A nanobody on a helical face of Si:ch73-211l13.2

The target is Si:ch73-211l13.2 from Nothobranchius, and the chain used here may be a single domain of it. Its sequence is: MEGTSASTTLDRKNISNTAPRKAGKARCKWTDDEVKAVERHLLHFITSCKVPDKKECDSCIQAELAALKGRDWVAVKYYIHNRILTLKRKMNK

The binder is a nanobody of 123 residues, numbered sequentially from its first residue. The starting design is: QVQLVETGGGLVQAGGSLRLSCVASGGSSYILYEGWFRQAPGKERDFVAGIMIVVGMKYYQDSVKGRFTISRDNAKNTVYLQMNSLKPEDTAVYYCKAIFGSLSNRGQFMTVWGRGTLVTVSS

Backbone model:
């Protein structure tokens, strides 16, 4: 029931209350190097309010293996999704 | 560092038109989004119109659709609000807002507001 925003429905079982493990949870704080790596490739998704698909996320990770070694495509997708939500909130306030 | 300056406010009769301008200066960060808000006396500040700079997507409050048009001149770093068919209820201080991305800011968005320009629509 994710009808409160235009976001995709991705939160069926991706729950984490601790530091990230290999499962790629979206709640861990992203480092500066990770953020720069994602934005080099995926910033236009944020500015167009579009969530990238798996292929697009995987391409980013492959291009940035050193910076994103602890992230899978789900983590990257959640990161972009959360950035879109943050931008939308700032647009209205 | 980034500063926004609005101009173009004034007194106009109902049914008339005004064009507001917002010039951005002083920043090295790139602008992601610019918008107009307004605040009538005793009211909360309300969204009016906005533009996502790179993709050109435009957003409008329902009460202004068809009457107001937002646009941007990228060469002049200026956003415009063309206000047609003005009504007394459009009377407010109009504020320009910008949202910036900064690579050095860990992916954080920054917000800057202008000082506002008064629009008075007399009946």
């Amino acid at each position: 029931m994710e009808g409160t925003s235009a976001s995709t429905t991705l939160d069926r079982k991706n729950i984490s209350n601790t530091a990230p493990r290999k499962a790629g949870k979206a709640r861990c704080k992203w480092t500066d190097d990770e953020v720069k790596a994602v934005e080099r490739h995926l910033l236009h998704f944020i500015t167009s309010c579009k969530v990238p698909d798996k292929k697009e996320c995987d391409s980013c990770i492959q291009a940035e293996l050193a910076a994103l070694k602890g992230r899978d495509w789900v983590a990257v997708k959640y990161y972009i999704h959360n950035r879109i939500l943050t931008l939308k909130r700032k647009m209205n306030k | 560092q980034v500063q926004l300056v609005e101009t173009g406010g004034g007194l106009v009769q109902a049914g008339g038109s005004l064009r507001l301008s917002c010039v951005a200066s002083g920043g090295s960060s790139y602008i992601l989004y610019e918008g107009w808000f307004r605040q009538a006396p005793g009211k909360e500040r309300d969204f009016v119109a906005g533009i996502m700079i790179v993709v050109g997507m435009k957003y409008y409050q329902d009460s202004v659709k068809g009457r107001f048009t937002i646009s941007r001149d990228n060469a002049k770093n200026t956003v415009y609000l063309q206000m047609n068919s003005l009504k007394p209820e459009d009377t407010a201080v109009y504020y320009c807002k910008a949202i910036f991305g900064s690579l050095s800011n860990r992916g954080q968005f920054m917000t800057v507001w202008g000082r506002g320009t008064l629009v008075t629509v007399s009946s």

Every structure and every rise, fall or tie described here is calculated, not measured at the bench.

The starting nanobody sits on a mostly helical surface of the target that mixes greasy residues (Leu43, Ile46, Leu87, Met91) with charged ones (Asp32, Glu39, Arg83, Lys90, Lys93). CDR3 supplies much of the modelled contact. Binder Phe109 packs on target Ile46, Arg83, Thr86, Leu87 and Lys90; Ile99 lies on Leu87, Lys90 and Met91; Arg106 forms a salt bridge with Asp32; the backbone of Gly107 hydrogen-bonds to Arg83; and the Lys97 side chain hydrogen-bonds to the backbone of Lys90 and Lys93. CDR1 and CDR2 add Leu32 on Thr47, Tyr33 and Tyr59 on Met91, Met52 on Leu87 and Met91, and Val55 on Ser48. Framework residues Phe37 and Trp113 reach Lys93. This design is the first reference.

The first candidate carries L32R + Y33S in CDR1. In the reference, Leu32 packs on target Thr47, while Tyr33 packs on Met91 and its side chain hydrogen-bonds to that residue's backbone. The pair is predicted to be neutral, so the reference stays. Arg32 now touches Leu87 as well as Thr47, and Ser33 keeps contact with Met91 but loses the hydrogen bond. The small gain and small loss may offset each other.

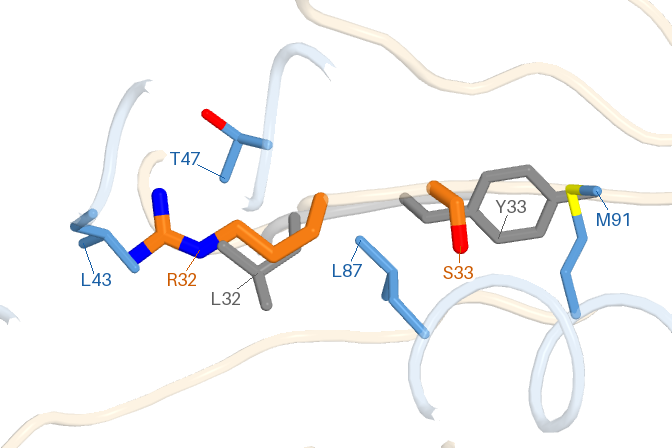
L32R + Y33S near target Leu43, Thr47, Leu87 and Met91, with old side chains gray, new ones orange and the target blue. In every panel, a dashed line is a polar contact in that particular model; the discussion ignores those that don't recur across predictions.

Another candidate combines Y33V with K97W. Tyr33 has the Met91 contacts just described, and Lys97 also packs on Lys93 beside its backbone hydrogen bonds. The candidate scores below the reference, which is kept. The model gives no reliable placement for it, so its new contacts can't be read. Both swaps remove a side chain that could hydrogen-bond to the target's backbone, a possible reason, but the two effects can't be separated.

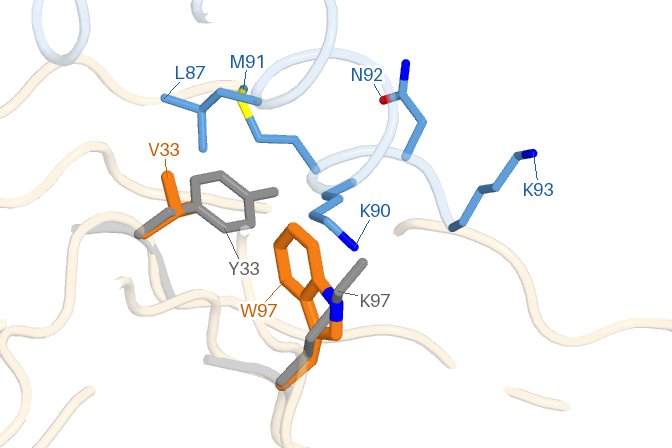
Y33V + K97W laid onto the earlier pose, near target Leu87, Lys90, Met91, Asn92 and Lys93.

L32F + G107Y puts an aromatic ring at each of two positions. Leu32 rests on Thr47, and Gly107 uses its backbone to hydrogen-bond to Arg83. The predicted effect is neutral, and the reference is unchanged. Phe32 adds contact with Leu43, and Tyr107 adds contact with Val35 while keeping the backbone hydrogen bond. The contacts don't explain why these additions bring no predicted gain.

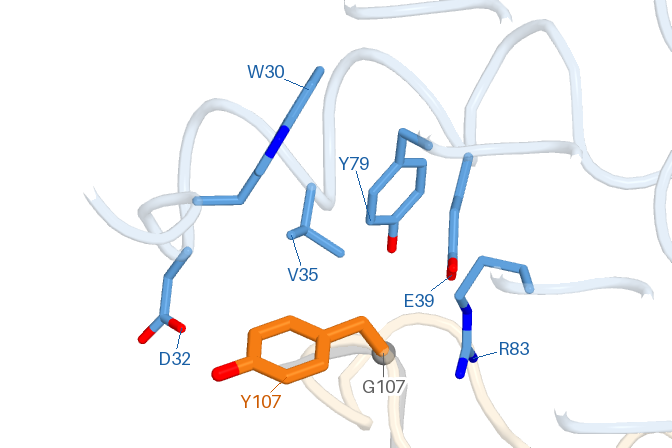
G107Y near target Trp30, Asp32, Val35, Glu39, Tyr79 and Arg83.

M52N + R106A changes CDR2 and CDR3 together. Met52 packs on Leu87 and Met91; Arg106 packs on Asp32 and pairs with its opposite charge. This candidate is predicted to bind about as well as the reference, which stays. Asn52 swaps greasy contact for a hydrogen bond to the backbone of Thr47, whereas Ala106 makes only faint contact with Val35, Lys36 and Glu39. The new hydrogen bond may compensate for the lost salt bridge, though the pair was not split.

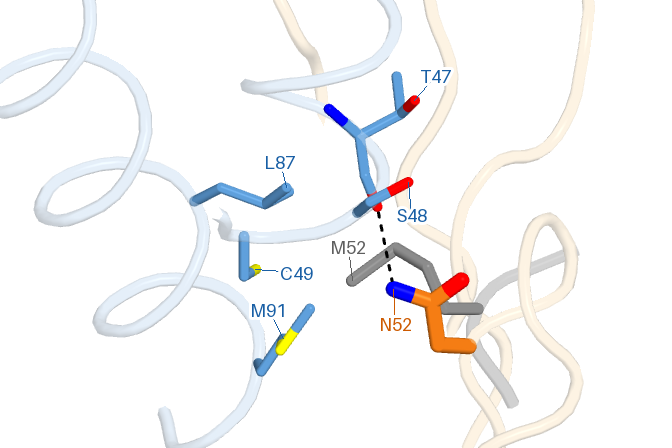
M52N near target Thr47, Ser48, Cys49, Leu87 and Met91.

Y30F + Y33F strips a hydroxyl from each of two CDR1 tyrosines. Tyr30 has no steady contact with the target, while Tyr33 both packs on Met91 and hydrogen-bonds to its backbone. No predicted change follows, and the reference holds. Phe33 still packs on Met91 without the hydrogen bond, Phe30 comes only marginally near Leu43, and binder Leu103 gains contact with Glu39. Retained ring packing probably accounts for much of the tolerance.

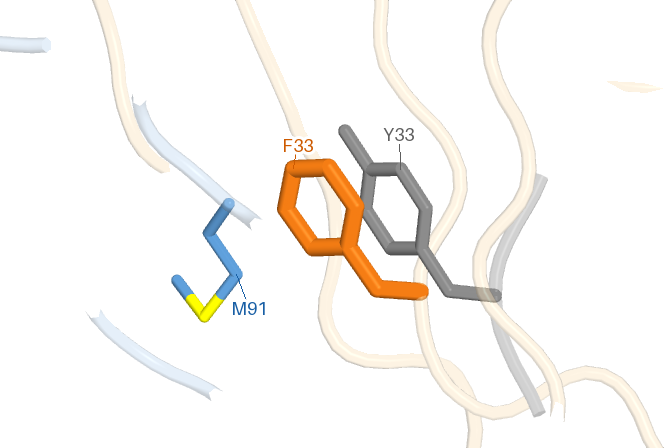
Y33F beside target Met91.

R106S + F109I shortens one charged and one aromatic side chain in CDR3. Arg106 holds the salt bridge to Asp32, and Phe109 spreads over Ile46, Arg83, Thr86, Leu87 and Lys90. The candidate is expected to be a weaker binder, so the reference remains. No dependable pose emerges. Ile109 is greasy but lacks an aromatic ring, and Ser106 has no charge to pair with Asp32; either loss could contribute.

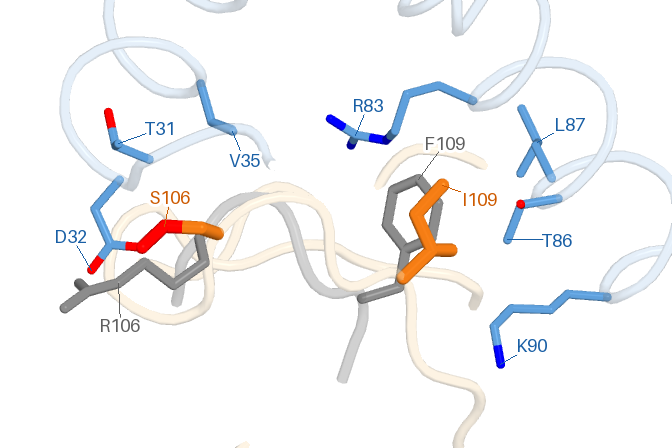
R106S + F109I near target Thr31, Asp32, Val35, Arg83, Thr86, Leu87 and Lys90.

F109E tests the same CDR3 position alone, replacing the broad ring of Phe109, with the five contacts listed above, by a shorter acidic side chain. It is predicted to be deleterious, and the reference is retained. The model again can't place the binder with confidence. Arg83 and Lys90 might be expected to welcome a negative charge, but that attraction apparently doesn't make up for losing greasy aromatic surface against Ile46 and Leu87.

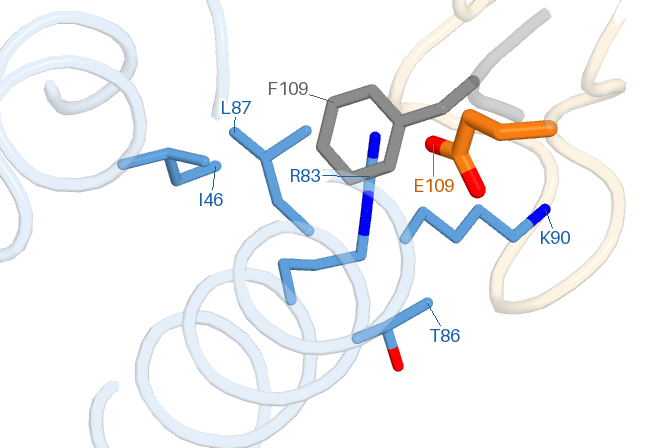
F109E near target Ile46, Arg83, Thr86, Leu87 and Lys90.

I99V + R106P makes two further CDR3 changes. Ile99 packs on Leu87, Lys90 and Met91, and Arg106 has its salt bridge with Asp32. The predicted effect is positive, and this candidate becomes the reference with both swaps carried forward. Val99 keeps Leu87 and Lys90 but gives up Met91; Pro106 packs on Lys36 instead of pairing with Asp32. Proline's rigidity may help hold the loop, but the gain can't be assigned to either swap.

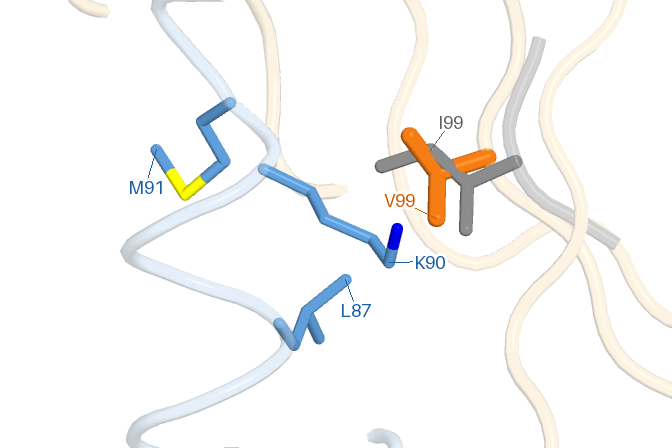
I99V near target Leu87, Lys90 and Met91.

G101L adds a side chain to CDR3 where Gly101 makes no steady contact with the target. The candidate scores above the reference and replaces it, so Leu101 is carried forward. Leu101 packs on Leu43, a match of greasy surfaces that likely underlies the predicted gain. Pro106 also picks up Asp32, while binder Leu32 loses its firm contact with Thr47. As the only swap here, G101L accounts for the whole change.

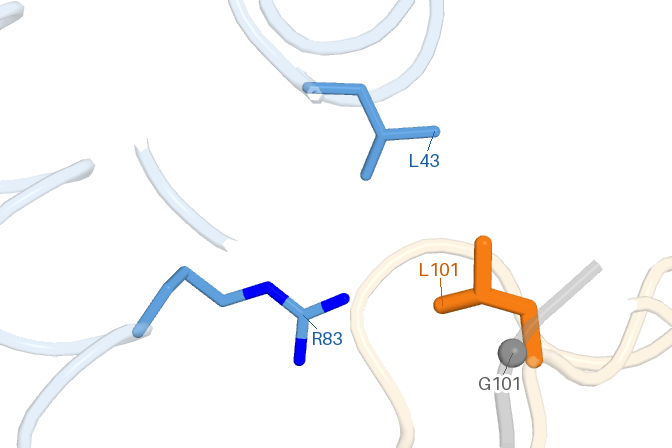
G101L near target Leu43 and Arg83.

L101V + F109P alters two CDR3 residues. Leu101 packs on Leu43, and Phe109 still covers its patch from Ile46 to Lys90. A large predicted loss results, and the reference stays. No trustworthy pose is available. Pro109 has no aromatic ring to cover that patch, and Val101 is shorter than leucine; the first looks the more serious loss, but the pair leaves this open.

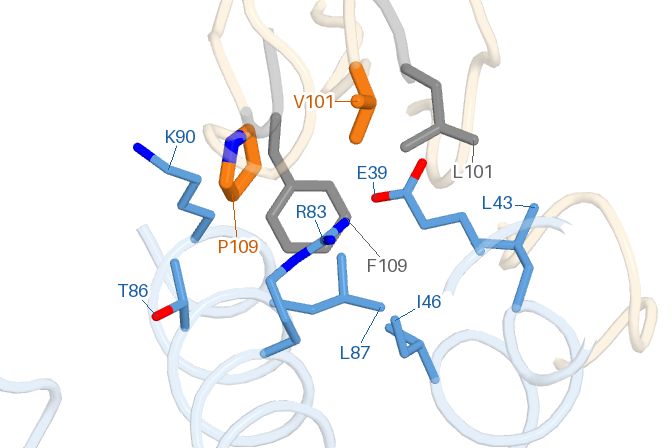
L101V + F109P near target Glu39, Leu43, Ile46, Arg83, Thr86, Leu87 and Lys90.

L32F + Y33L returns to CDR1. Leu32 now only grazes Thr47, whereas Tyr33 keeps its packing and hydrogen bond at Met91. The pair is predicted to bind less well, and the reference is unchanged. Phe32 gains Thr47 and Leu87, and Leu33 still packs on Met91 but without the hydrogen bond. Framework Phe47 gains Met91, yet Met52 loses Thr47 and Leu101 loses Leu43. The loss of that greasy Leu101 contact may be part of the cost.

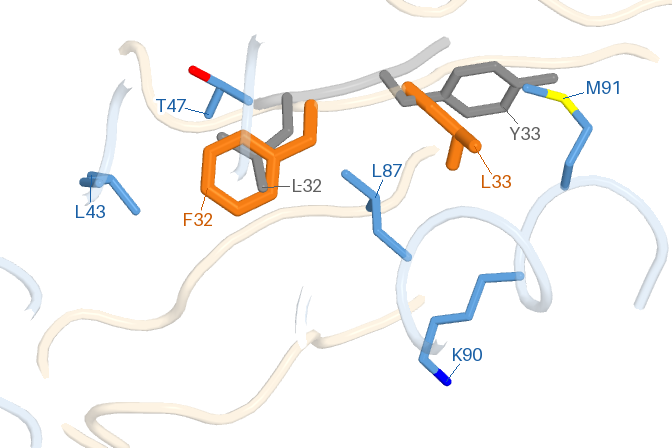
L32F + Y33L near target Leu43, Thr47, Leu87, Lys90 and Met91.

K97Y + L101N changes both ends of a CDR3 stretch. The Lys97 side chain hydrogen-bonds to the backbone of Lys90 and Lys93, and Leu101 packs on Leu43. The candidate scores far below the reference, which is kept. Its pose is too uncertain to interpret. Polar Asn101 is a poorer partner for greasy Leu43, a plausible contributor, but the share due to Tyr97 is unknown.

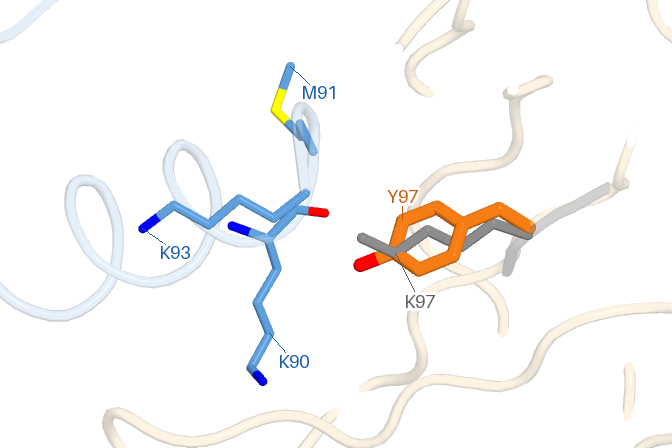
K97Y laid onto the earlier pose, near target Lys90, Met91 and Lys93.

V55Y + Y59V moves a tyrosine from one CDR2 position to another. Val55 packs on Ser48, and Tyr59 on Met91. The predicted effect is negative, so the reference holds. Tyr55 still packs on Ser48, but the smaller Val59 has no steady contact with the target, and Met52 loses Leu87. Less greasy contact around Met91 and Leu87 is a likely reason.

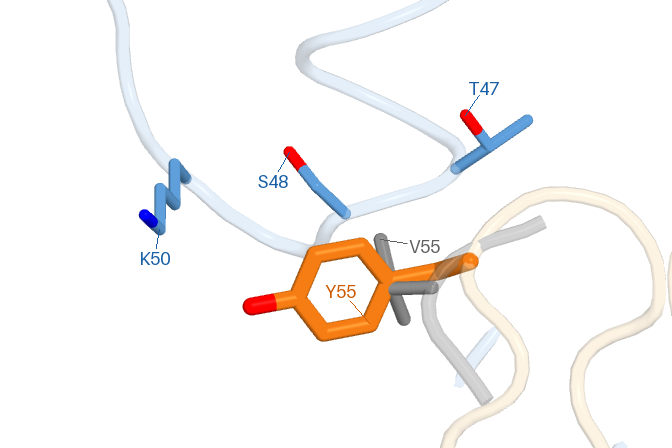
V55Y near target Thr47, Ser48 and Lys50.

Y33V + V99T trims one side chain and makes another more polar. Tyr33 has its two interactions with Met91, and Val99 packs on Leu87 and Lys90. The candidate is predicted to be on a par with the reference, which remains. Val33 packs on Leu87 and Met91, while Thr99 keeps only Lys90. Several neighboring contacts are gained and others lost, and this exchange may balance out.

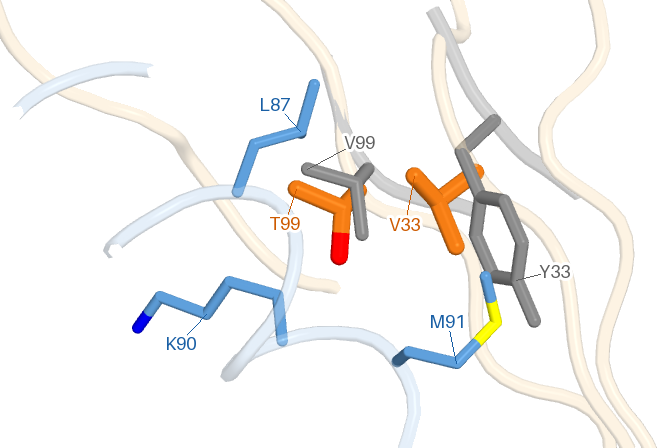
Y33V + V99T near target Leu87, Lys90 and Met91.

K97W + T111S pairs a large CDR3 swap with a slight one. Lys97 makes its two hydrogen bonds to target backbone, and Thr111 only brushes Lys90. The candidate is expected to be a much weaker binder, and the reference stays. The whole pose shifts: Trp97 packs on Met91, Ser111 has no steady contact, and Tyr33 loses its hydrogen bond. Trp97 can't replace both of lysine's hydrogen bonds, which may matter here.

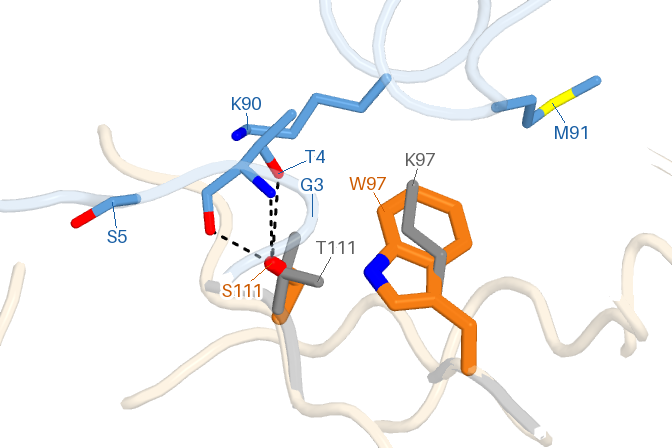
K97W + T111S, with the old binder laid onto the new pose, near target Gly3, Thr4, Ser5, Lys90 and Met91.

V55N + F109Y adds polar groups in CDR2 and CDR3. Val55 packs on Ser48; Phe109 packs on Ile46, Arg83, Thr86, Leu87 and Lys90. The candidate scores far above the reference and takes its place, both swaps included. Asn55 hydrogen-bonds to the backbone of Thr47. Tyr109 keeps Thr86, Leu87 and Lys90 and hydrogen-bonds to Arg83, both side chain and backbone. Added hydrogen bonds with the ring retained probably explain the large predicted gain, though its division between the swaps is unknown.

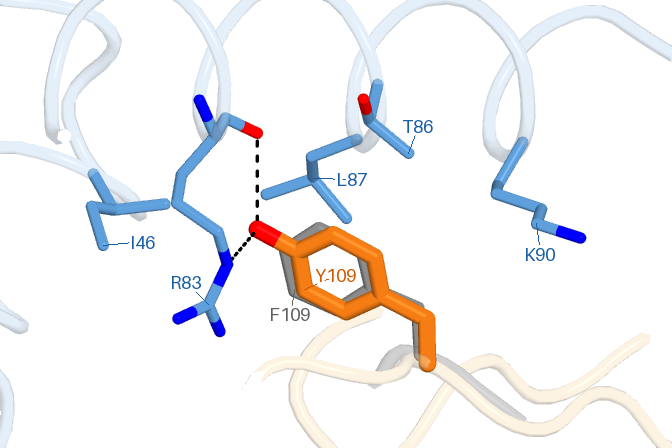
F109Y near target Ile46, Arg83, Thr86, Leu87 and Lys90.

This last reference is the overall best, predicted to be a far stronger binder than the starting design. It carries V55N + I99V + G101L + R106P + F109Y: QVQLVETGGGLVQAGGSLRLSCVASGGSSYILYEGWFRQAPGKERDFVAGIMIVNGMKYYQDSVKGRFTISRDNAKNTVYLQMNSLKPEDTAVYYCKAVFLSLSNPGQYMTVWGRGTLVTVSS

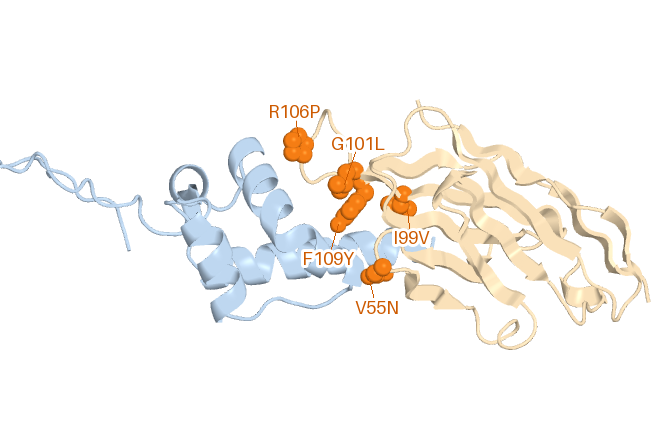
The whole final complex, target pale blue and binder pale orange, with side chains that differ from the start as orange spheres.

Taken together, the predictions favor a nanobody whose CDR3 lays an aromatic ring across Thr86, Leu87 and Lys90. Position 109 carries this role: glutamate alone is unfavorable there, isoleucine and proline appear only in losing pairs, and tyrosine, which can also hydrogen-bond to Arg83, appears in the most favorable one. Position 101 wants a greasy side chain for Leu43, and leucine is the clearest case because it was tested alone. Position 97 is best left as lysine, since every candidate with tryptophan or tyrosine there scores lower, though always with a second swap.

Other positions bend more. At 106, the salt bridge to Asp32 seems dispensable: alanine sits in a neutral pair and proline in a favorable one. At 33, serine, phenylalanine and valine all occur in neutral pairs, so the tyrosine's hydrogen bond doesn't look essential. At 55, asparagine is promising for reaching the backbone of Thr47, and at 59 tyrosine is the safer choice for packing on Met91, but both readings rest on paired swaps. What to avoid is an acidic or non-aromatic residue at 109, a polar one facing Leu43, and the assumption that more contact always means a better predicted binder: larger rings at 32 and 107 added contacts without a predicted gain.